A site built from exposed β-strands asks a binder to cover a patch of aliphatic and aromatic side chains while accommodating the charges and free backbone groups around it. That was the problem for this nanobody against small ribosomal subunit protein bS6 from Candidatus Collierbacteria.

Target sequence: METQYELIALFPTKMNDIMAEKTLADLSKASKFKVVEVDKWGIKQLAYPIKKETKAYYLRLVIEGGDTKTLANSLKLDESLLRHLLVKSDAKVPAKKAVKVGKETK

Starting nanobody: QVQLQESGGGLVQAGGSLRLSCAAAGRTSSIVSTGWFRQAPGKEREFVGTMILQVDSTYYADSVKGRFIISRDNAKNTVYLQMNSLKPEDTAVYYCAASGRIRRNSDDFDYWGQGTQVTVSS

Computed backbone of the complex, before any changes:
Amino acid sequence: METQYELIALFPTKMNDIMAEKTLADLSKASKFKVVEVDKWGIKQLAYPIKKETKAYYLRLVIEGGDTKTLANSLKLDESLLRHLLVKSDAKVPAKKAVKVGKETK
Amino acid sequence: QVQLQESGGGLVQAGGSLRLSCAAAGRTSSIVSTGWFRQAPGKEREFVGTMILQVDSTYYADSVKGRFIISRDNAKNTVYLQMNSLKPEDTAVYYCAASGRIRRNSDDFDYWGQGTQVTVSS
Repeated sequence: METQYELIALFPTKMNDIMAEKTLADLSKASKFKVVEVDKWGIKQLAYPIKKETKAYYLRLVIEGGDTKTLANSLKLDESLLRHLLVKSDAKVPAKKAVKVGKETK
Repeated sequence: QVQLQESGGGLVQAGGSLRLSCAAAGRTSSIVSTGWFRQAPGKEREFVGTMILQVDSTYYADSVKGRFIISRDNAKNTVYLQMNSLKPEDTAVYYCAASGRIRRNSDDFDYWGQGTQVTVSS
């Protein structure tokens, strides 16, 4: 099993949620990560303004197998994010898409 | 390598408020999540709430949602539990816990405090 990470990213609320998901997934895949899970936490009020934003769209990914240094650098340089957190995961989350689709039966 | 100490417990009347503190020492930069748990006599330890510190995301048990608020003070390495509209059923020993991983409603935490007693009288 590959090492898994959790990536939480905060986007401006004016950003389209489909574009936010694509941005984060593309950055992760460019750093050789496989996206295992996407979890949309939605719009939340910020405790402190970030770049004059008082709310943010929160998006969580579970990713595995990639290069964390490359991803961390890409996240720092991406101007569309307000904030991010990349943390190693100790729990295994099954690759839902790889397991459930196209199995079976007759 | 992280030590946690709760404080602020005590006796309070129903309907009252109390604020608990969880002060962290040691390798505090490794902490990603802080949690609050409670245990009444003869019962199993119960989840109260968690916070993911770097993004200030909070999660609460249904029994306390809307009444309890987790907050933090970055400068003091301290997390707070503000308990409002207290009920006799909230009487318990309250524990703080910390993890280097993201935790939501899990009790899989690496470090635990000694606990502080909260007693809510009718």

Every structure and binding effect described here was predicted by computation, not measured. Numbering is sequential along each chain, with no antibody scheme, and residues belong to the nanobody unless marked as the target's.

The first step, R101W+R104L, reduced predicted binding relative to the starting design. In CDR3, Arg101 had hydrogen-bonded to the backbone of target Lys88, and Arg104 had formed a salt bridge with target Asp39. The variant had no reliable pose, but losing both charges beside acidic target residues was a plausible cost.

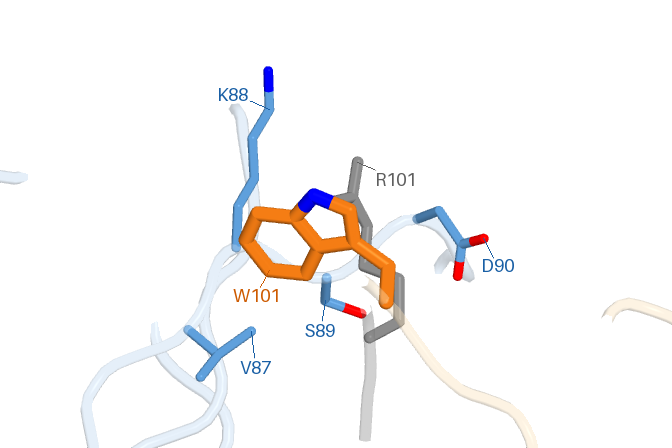
R101W overlaid on the earlier pose, with the old side chain gray, the new one orange and target Val87, Lys88, Ser89 and Asp90 blue. In every panel, a dashed line is a polar contact in that particular model; the discussion ignores those that don't recur across predictions.

V32F+Q54D+I102A appeared detrimental to modeled binding. Val32 had touched target Val87, Gln54 target Leu85, and Ile102 both of those plus target Glu6 and Ile8. Alanine may have left this hydrophobic patch uncovered, though the complex was too uncertain to tell.

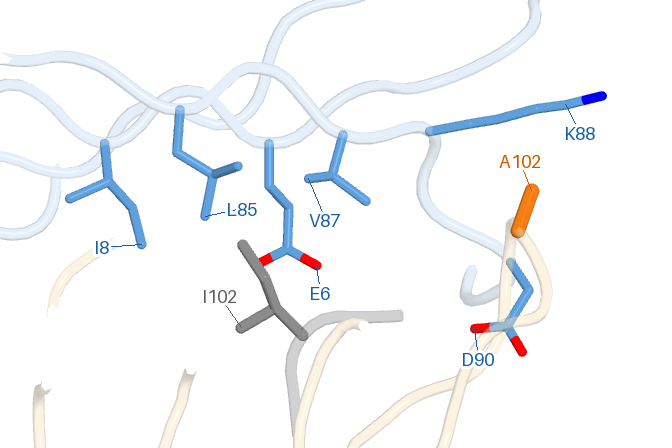
I102A on the earlier pose, with target Glu6, Ile8, Leu85 and Val87.

When I102R+D108Y was modeled, the complex was destabilized and its geometry unclear. Removing Asp108 should have eased repulsion from target Asp90, so the likelier culprit was the charge replacing Ile102 among aliphatic side chains.

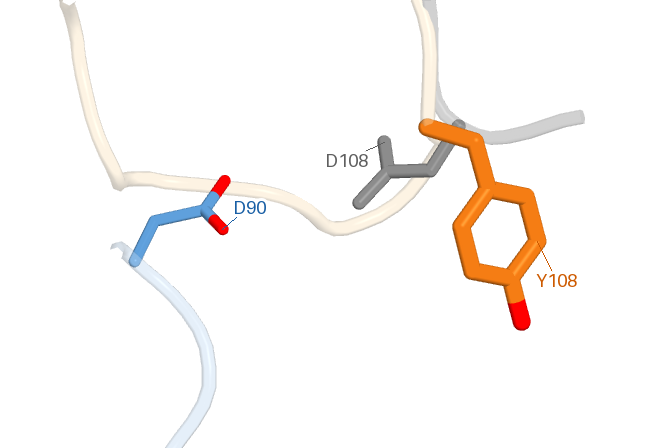
D108Y on the earlier pose, with target Asp90.

The predicted grip of V32M+Y59M+R103L loosened, with no dependable placement. Besides altering the Val32 contact with target Val87, it removed an aromatic neighbor of target Trp41 and the salt bridge from Arg103 to target Asp90.

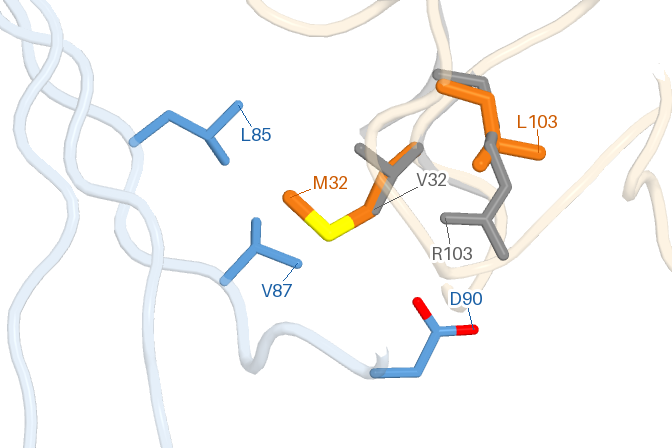
V32M+R103L on the earlier pose, with target Leu85, Val87 and Asp90.

With I52L+Q54D+G100I, the target was expected to be held more weakly. Ile52 had rested against target Ile8 and Trp41, while Gly100 only grazed target Val87. A charge beside target Leu85 or crowding at position 100 might have hurt, but no trustworthy pose emerged.

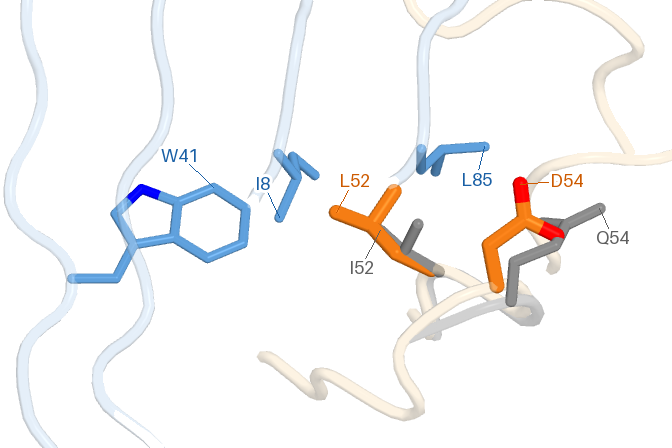
I52L+Q54D on the earlier pose, with target Ile8, Trp41 and Leu85.

Judged against the current lead, still the starting design, I52G diminished predicted binding and left the pose unresolved. This lone change suggested that Ile52 mattered here, either by covering target Ile8 and Trp41 or by restraining CDR2.

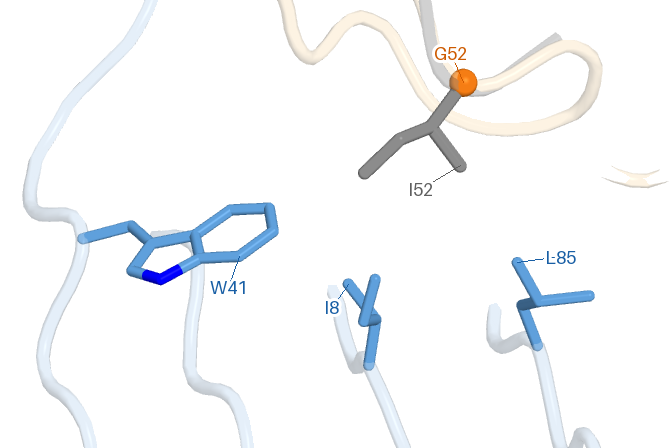
I52G on the earlier pose, with target Ile8, Trp41 and Leu85.

I52K+R101S appeared harmful to computed binding. Lysine brought charge to a hydrophobic contact, and serine was probably too short to reach the backbone of target Lys88, although the new contacts could not be established.

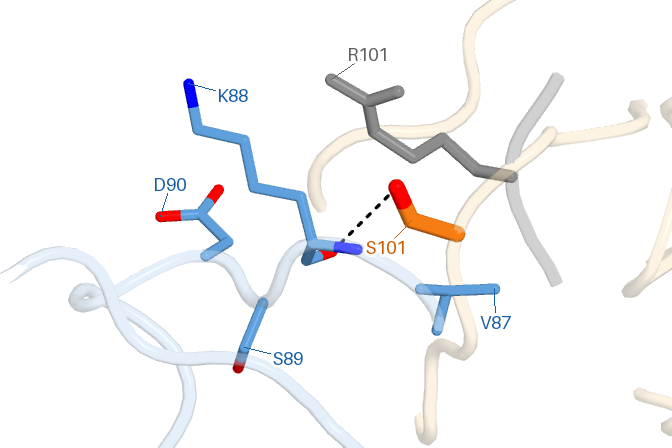
R101S with target Val87, Lys88, Ser89 and Asp90.

Modeling V32I+S57D+R104S gave a less stable, poorly defined complex. The change at Val32 was conservative, but Ser57 and Arg104 had both touched target Trp41. Placing a carboxylate by that ring and giving up the salt bridge to target Asp39 were both possible penalties.

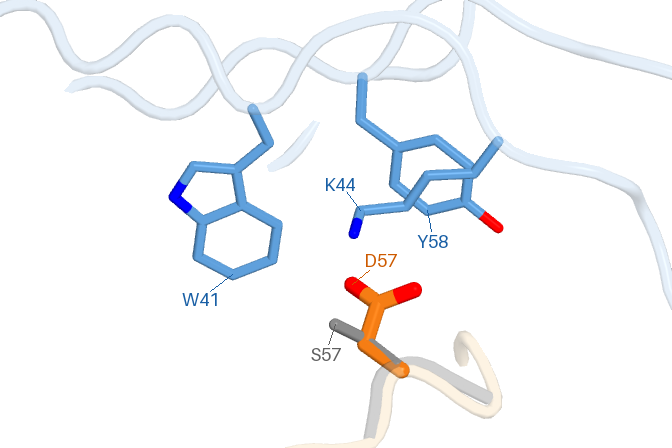
S57D on the earlier pose, with target Trp41, Lys44 and Tyr58.

The modeled grip of V32L+R101L loosened. Leucine could not reproduce the Arg101 side-chain hydrogen bond, and at position 32 it may have fitted target Val87 less well. No firm pose was available to separate these possibilities.

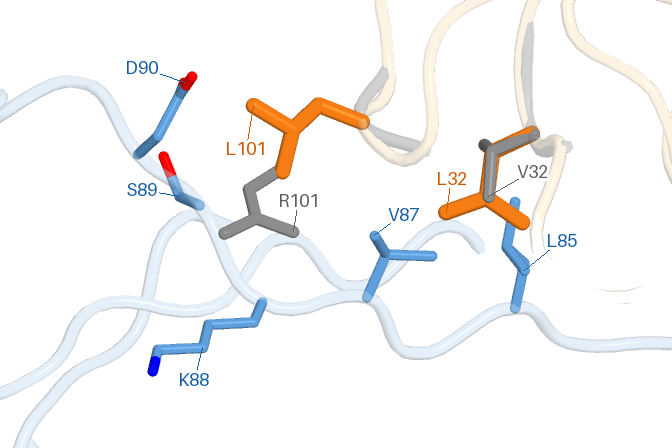
V32L+R101L on the earlier pose, with target Val87, Lys88, Ser89 and Asp90.

With S57Y+D107P, the target was predicted to be held far more tightly, and this became the current lead. Where Ser57 had touched only target Trp41, Tyr57 also reached target Lys44 and Tyr58, plausibly because a broad ring suits aromatic neighbors and a lysine's aliphatic stem. Thr58 gained a backbone hydrogen bond with target Lys44, while Val32 left target Val87. Neither residue at 107 made steady contact, though proline may have helped by stiffening CDR3.

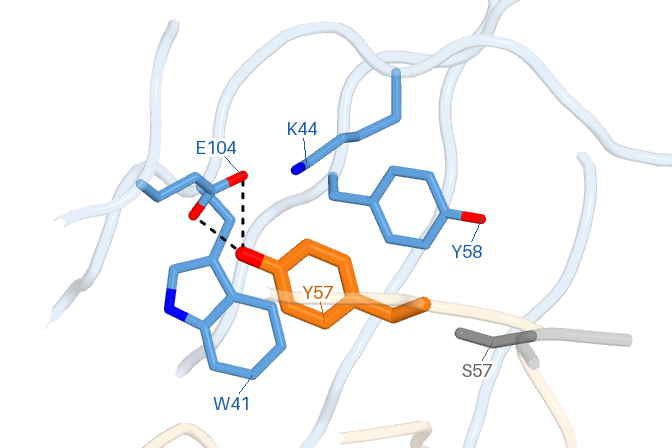
S57Y with target Trp41, Lys44 and Tyr58.

Against that lead, Q54A+D56A+T58F improved predicted binding and was carried forward. Asp56 had only brushed target Tyr48 and Tyr58. Ala56 nestled against target Leu46 and Tyr48, paired backbone to backbone with target Ala47, and made a backbone hydrogen bond with target Tyr58. Ala54 kept target Leu85 and added a backbone hydrogen bond with target Arg83, while Phe58 traded the bond to target Lys44 for contact with target Ala47.

The pose shifted too: Leu53 engaged target Tyr48 and Val32 regained target Val87, while Ile52 withdrew from target Ile8 and Trp41, and Tyr57 from target Lys44. Smaller side chains may have let the CDR2 backbone approach more closely.

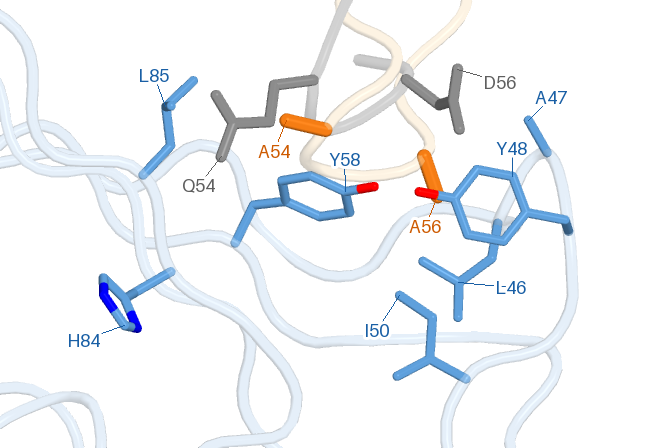
Q54A+D56A with target Leu46, Ala47, Tyr48, Tyr58 and Leu85.

A56V+Y57H+R104M appeared severely detrimental to predicted binding. His57 and Met104 still touched target Trp41, but Val56 lost target Leu46 and its backbone hydrogen bonds, and Leu53 let go of target Tyr48. The branched valine may have pushed the loop away, although it was not tested alone.

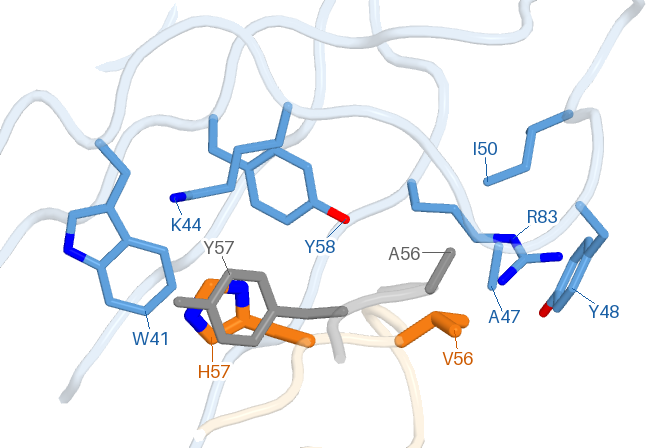
A56V+Y57H with target Trp41, Lys44, Ala47, Tyr48 and Tyr58.

When Y57R+R104Y was modeled, the complex was greatly destabilized, with no credible pose. Both original residues had leaned on target Trp41, so the ring and the cation were apparently not interchangeable around it.

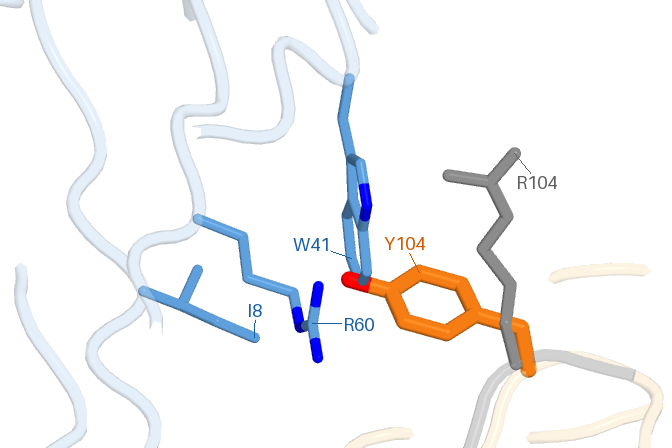
R104Y on the earlier pose, with target Ile8, Trp41 and Arg60.

The predicted grip of F58L+R101Y+I102F neither tightened nor loosened appreciably, so the current lead stayed. Leu58 kept target Ala47, and Tyr101 lay against target Ser89 and Asp90 without the arginine's salt bridge. Phe102 retained target Glu6, Ile8 and Trp41 but exchanged target Leu85 and Val87 for target Arg60. Gains and losses may have canceled.

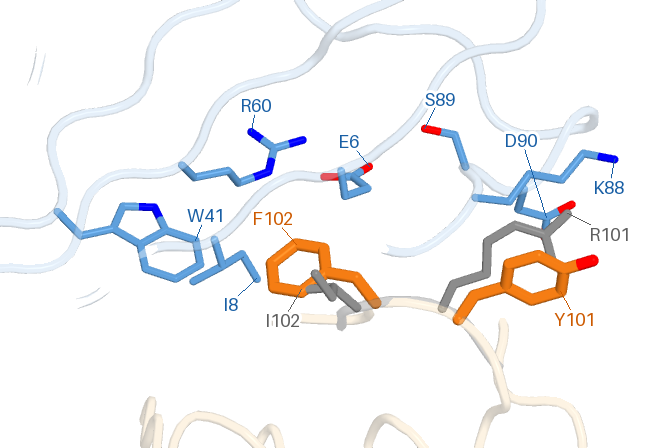
R101Y+I102F with target Glu6, Ile8, Trp41, Arg60, Ser89 and Asp90.

With I52P+L53Q+I102L, a far weaker hold was expected, and the nanobody could not be placed reliably. Ile52 had made little contact by then, but proline could have distorted CDR2 just where Leu53 met target Tyr48. Leu102 also reshaped a central hydrophobic contact.

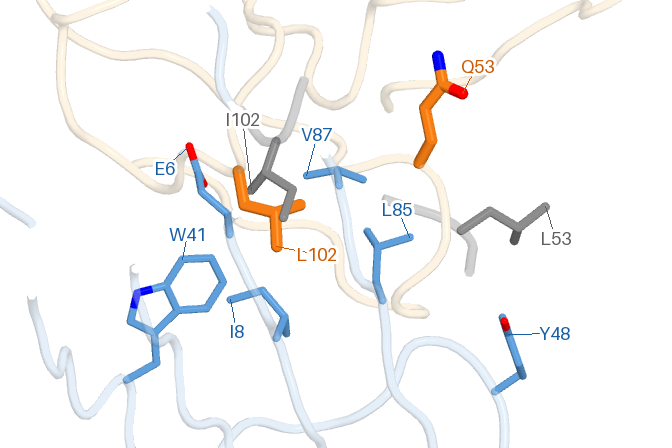
L53Q+I102L with target Ile8, Trp41, Tyr48, Leu85 and Val87.

Compared with the current lead, A54G+Y57Q+R104S sharply diminished computed binding. It removed two large neighbors of target Trp41 and the methyl group beside target Leu85. Lost coverage was a reasonable explanation, though the resulting arrangement was uncertain.

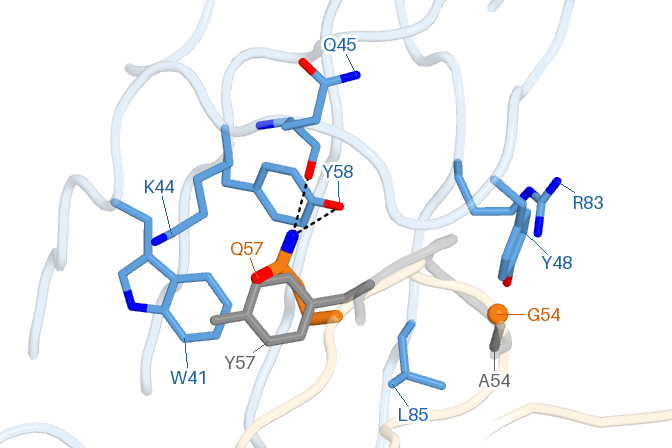
A54G+Y57Q with target Trp41, Lys44, Tyr58, Arg83 and Leu85.

Y59P appeared beneficial to predicted binding and joined the current lead. Tyr59 no longer touched the target steadily, nor did Pro59, so direct contacts did not explain the gain. Tyr57 recovered target Lys44, hinting that proline favored a useful backbone shape.

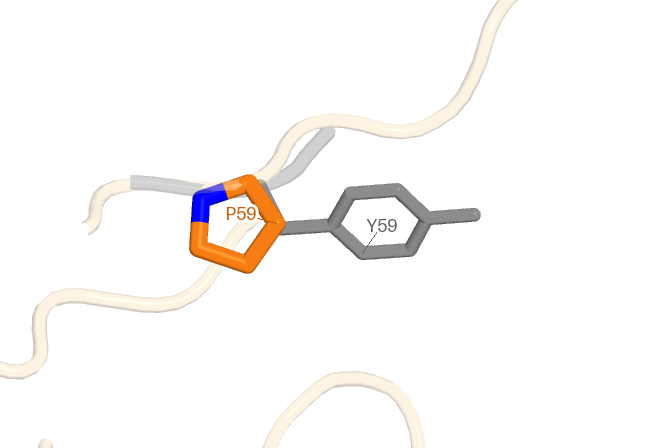
Y59P, with no target residue near enough to draw.

Modeling A54E+A56D+Y57L destabilized the complex. Glu54 lost the bond to target Arg83, Leu57 kept only target Trp41, and Leu53 lost its bond to target Tyr48. Asp56 did hydrogen-bond to the backbone of target Ala47 and Tyr48, but perhaps not enough to repay those losses and the desolvation of its charge.

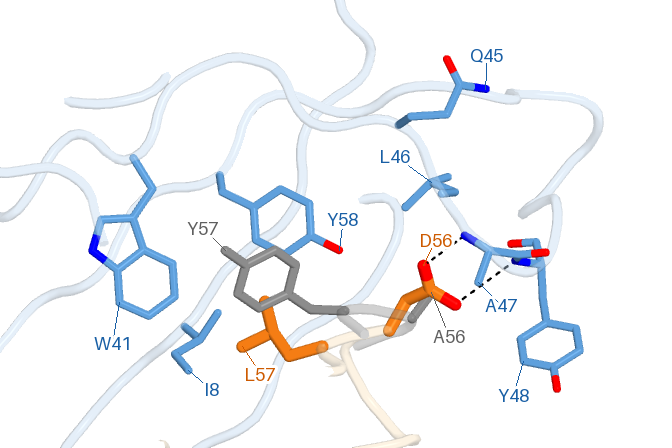
A56D+Y57L with target Trp41, Leu46, Ala47, Tyr48 and Tyr58.

The computed grip of A56F+R104M loosened. Phe56 kept its backbone bonds and reached target Ile50 and Arg83, but left target Leu46 as the pose shifted and Leu53 lost its bond to target Tyr48. Met104 stayed on target Trp41. Either the added bulk or the missing charge could have been responsible.

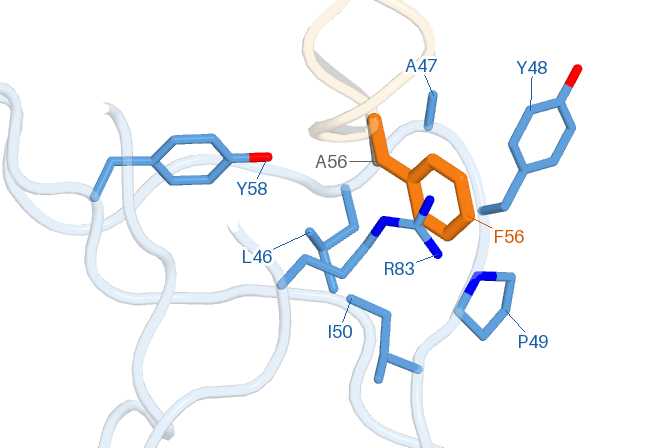
A56F with target Leu46, Ala47, Tyr48, Ile50 and Arg83.

The best design overall carried Q54A+D56A+S57Y+T58F+Y59P+D107P. Its interface was modeled with confidence, and it was predicted to bind far better than the start.

Final sequence: QVQLQESGGGLVQAGGSLRLSCAAAGRTSSIVSTGWFRQAPGKEREFVGTMILAVAYFPYADSVKGRFIISRDNAKNTVYLQMNSLKPEDTAVYYCAASGRIRRNSPDFDYWGQGTQVTVSS

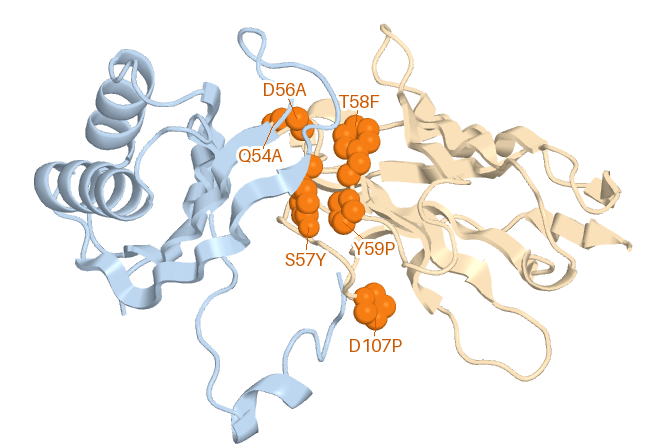
The final complex, with the target pale blue, the nanobody pale orange and side chains that differ from the start as orange spheres.

The predictions favored a CDR2 lying close enough for backbone hydrogen bonds with target Ala47, Tyr48, Tyr58 and Arg83. That meant small residues at 54 and 56, with Leu53 against target Tyr48, Val55 over target Ile8, Leu10 and Leu85, and a hydrophobic residue at 58. They also favored Tyr57 spanning target Trp41, Lys44 and Tyr58, and proline at 59, the only improvement isolated by a single change. In CDR3, they favored a sizable hydrophobic residue at 102, Arg103 paired with target Asp90, and Arg104 against target Trp41, while position 101 tolerated tyrosine in one combination.

The modeled outcomes argued against bulk or acidic charge at 54 and 56, replacing Tyr57 or Arg104, small or charged residues at 102, and glycine at 52. Most of these preferences came from combined changes, so they were less certain for any one position than for the loops as a whole.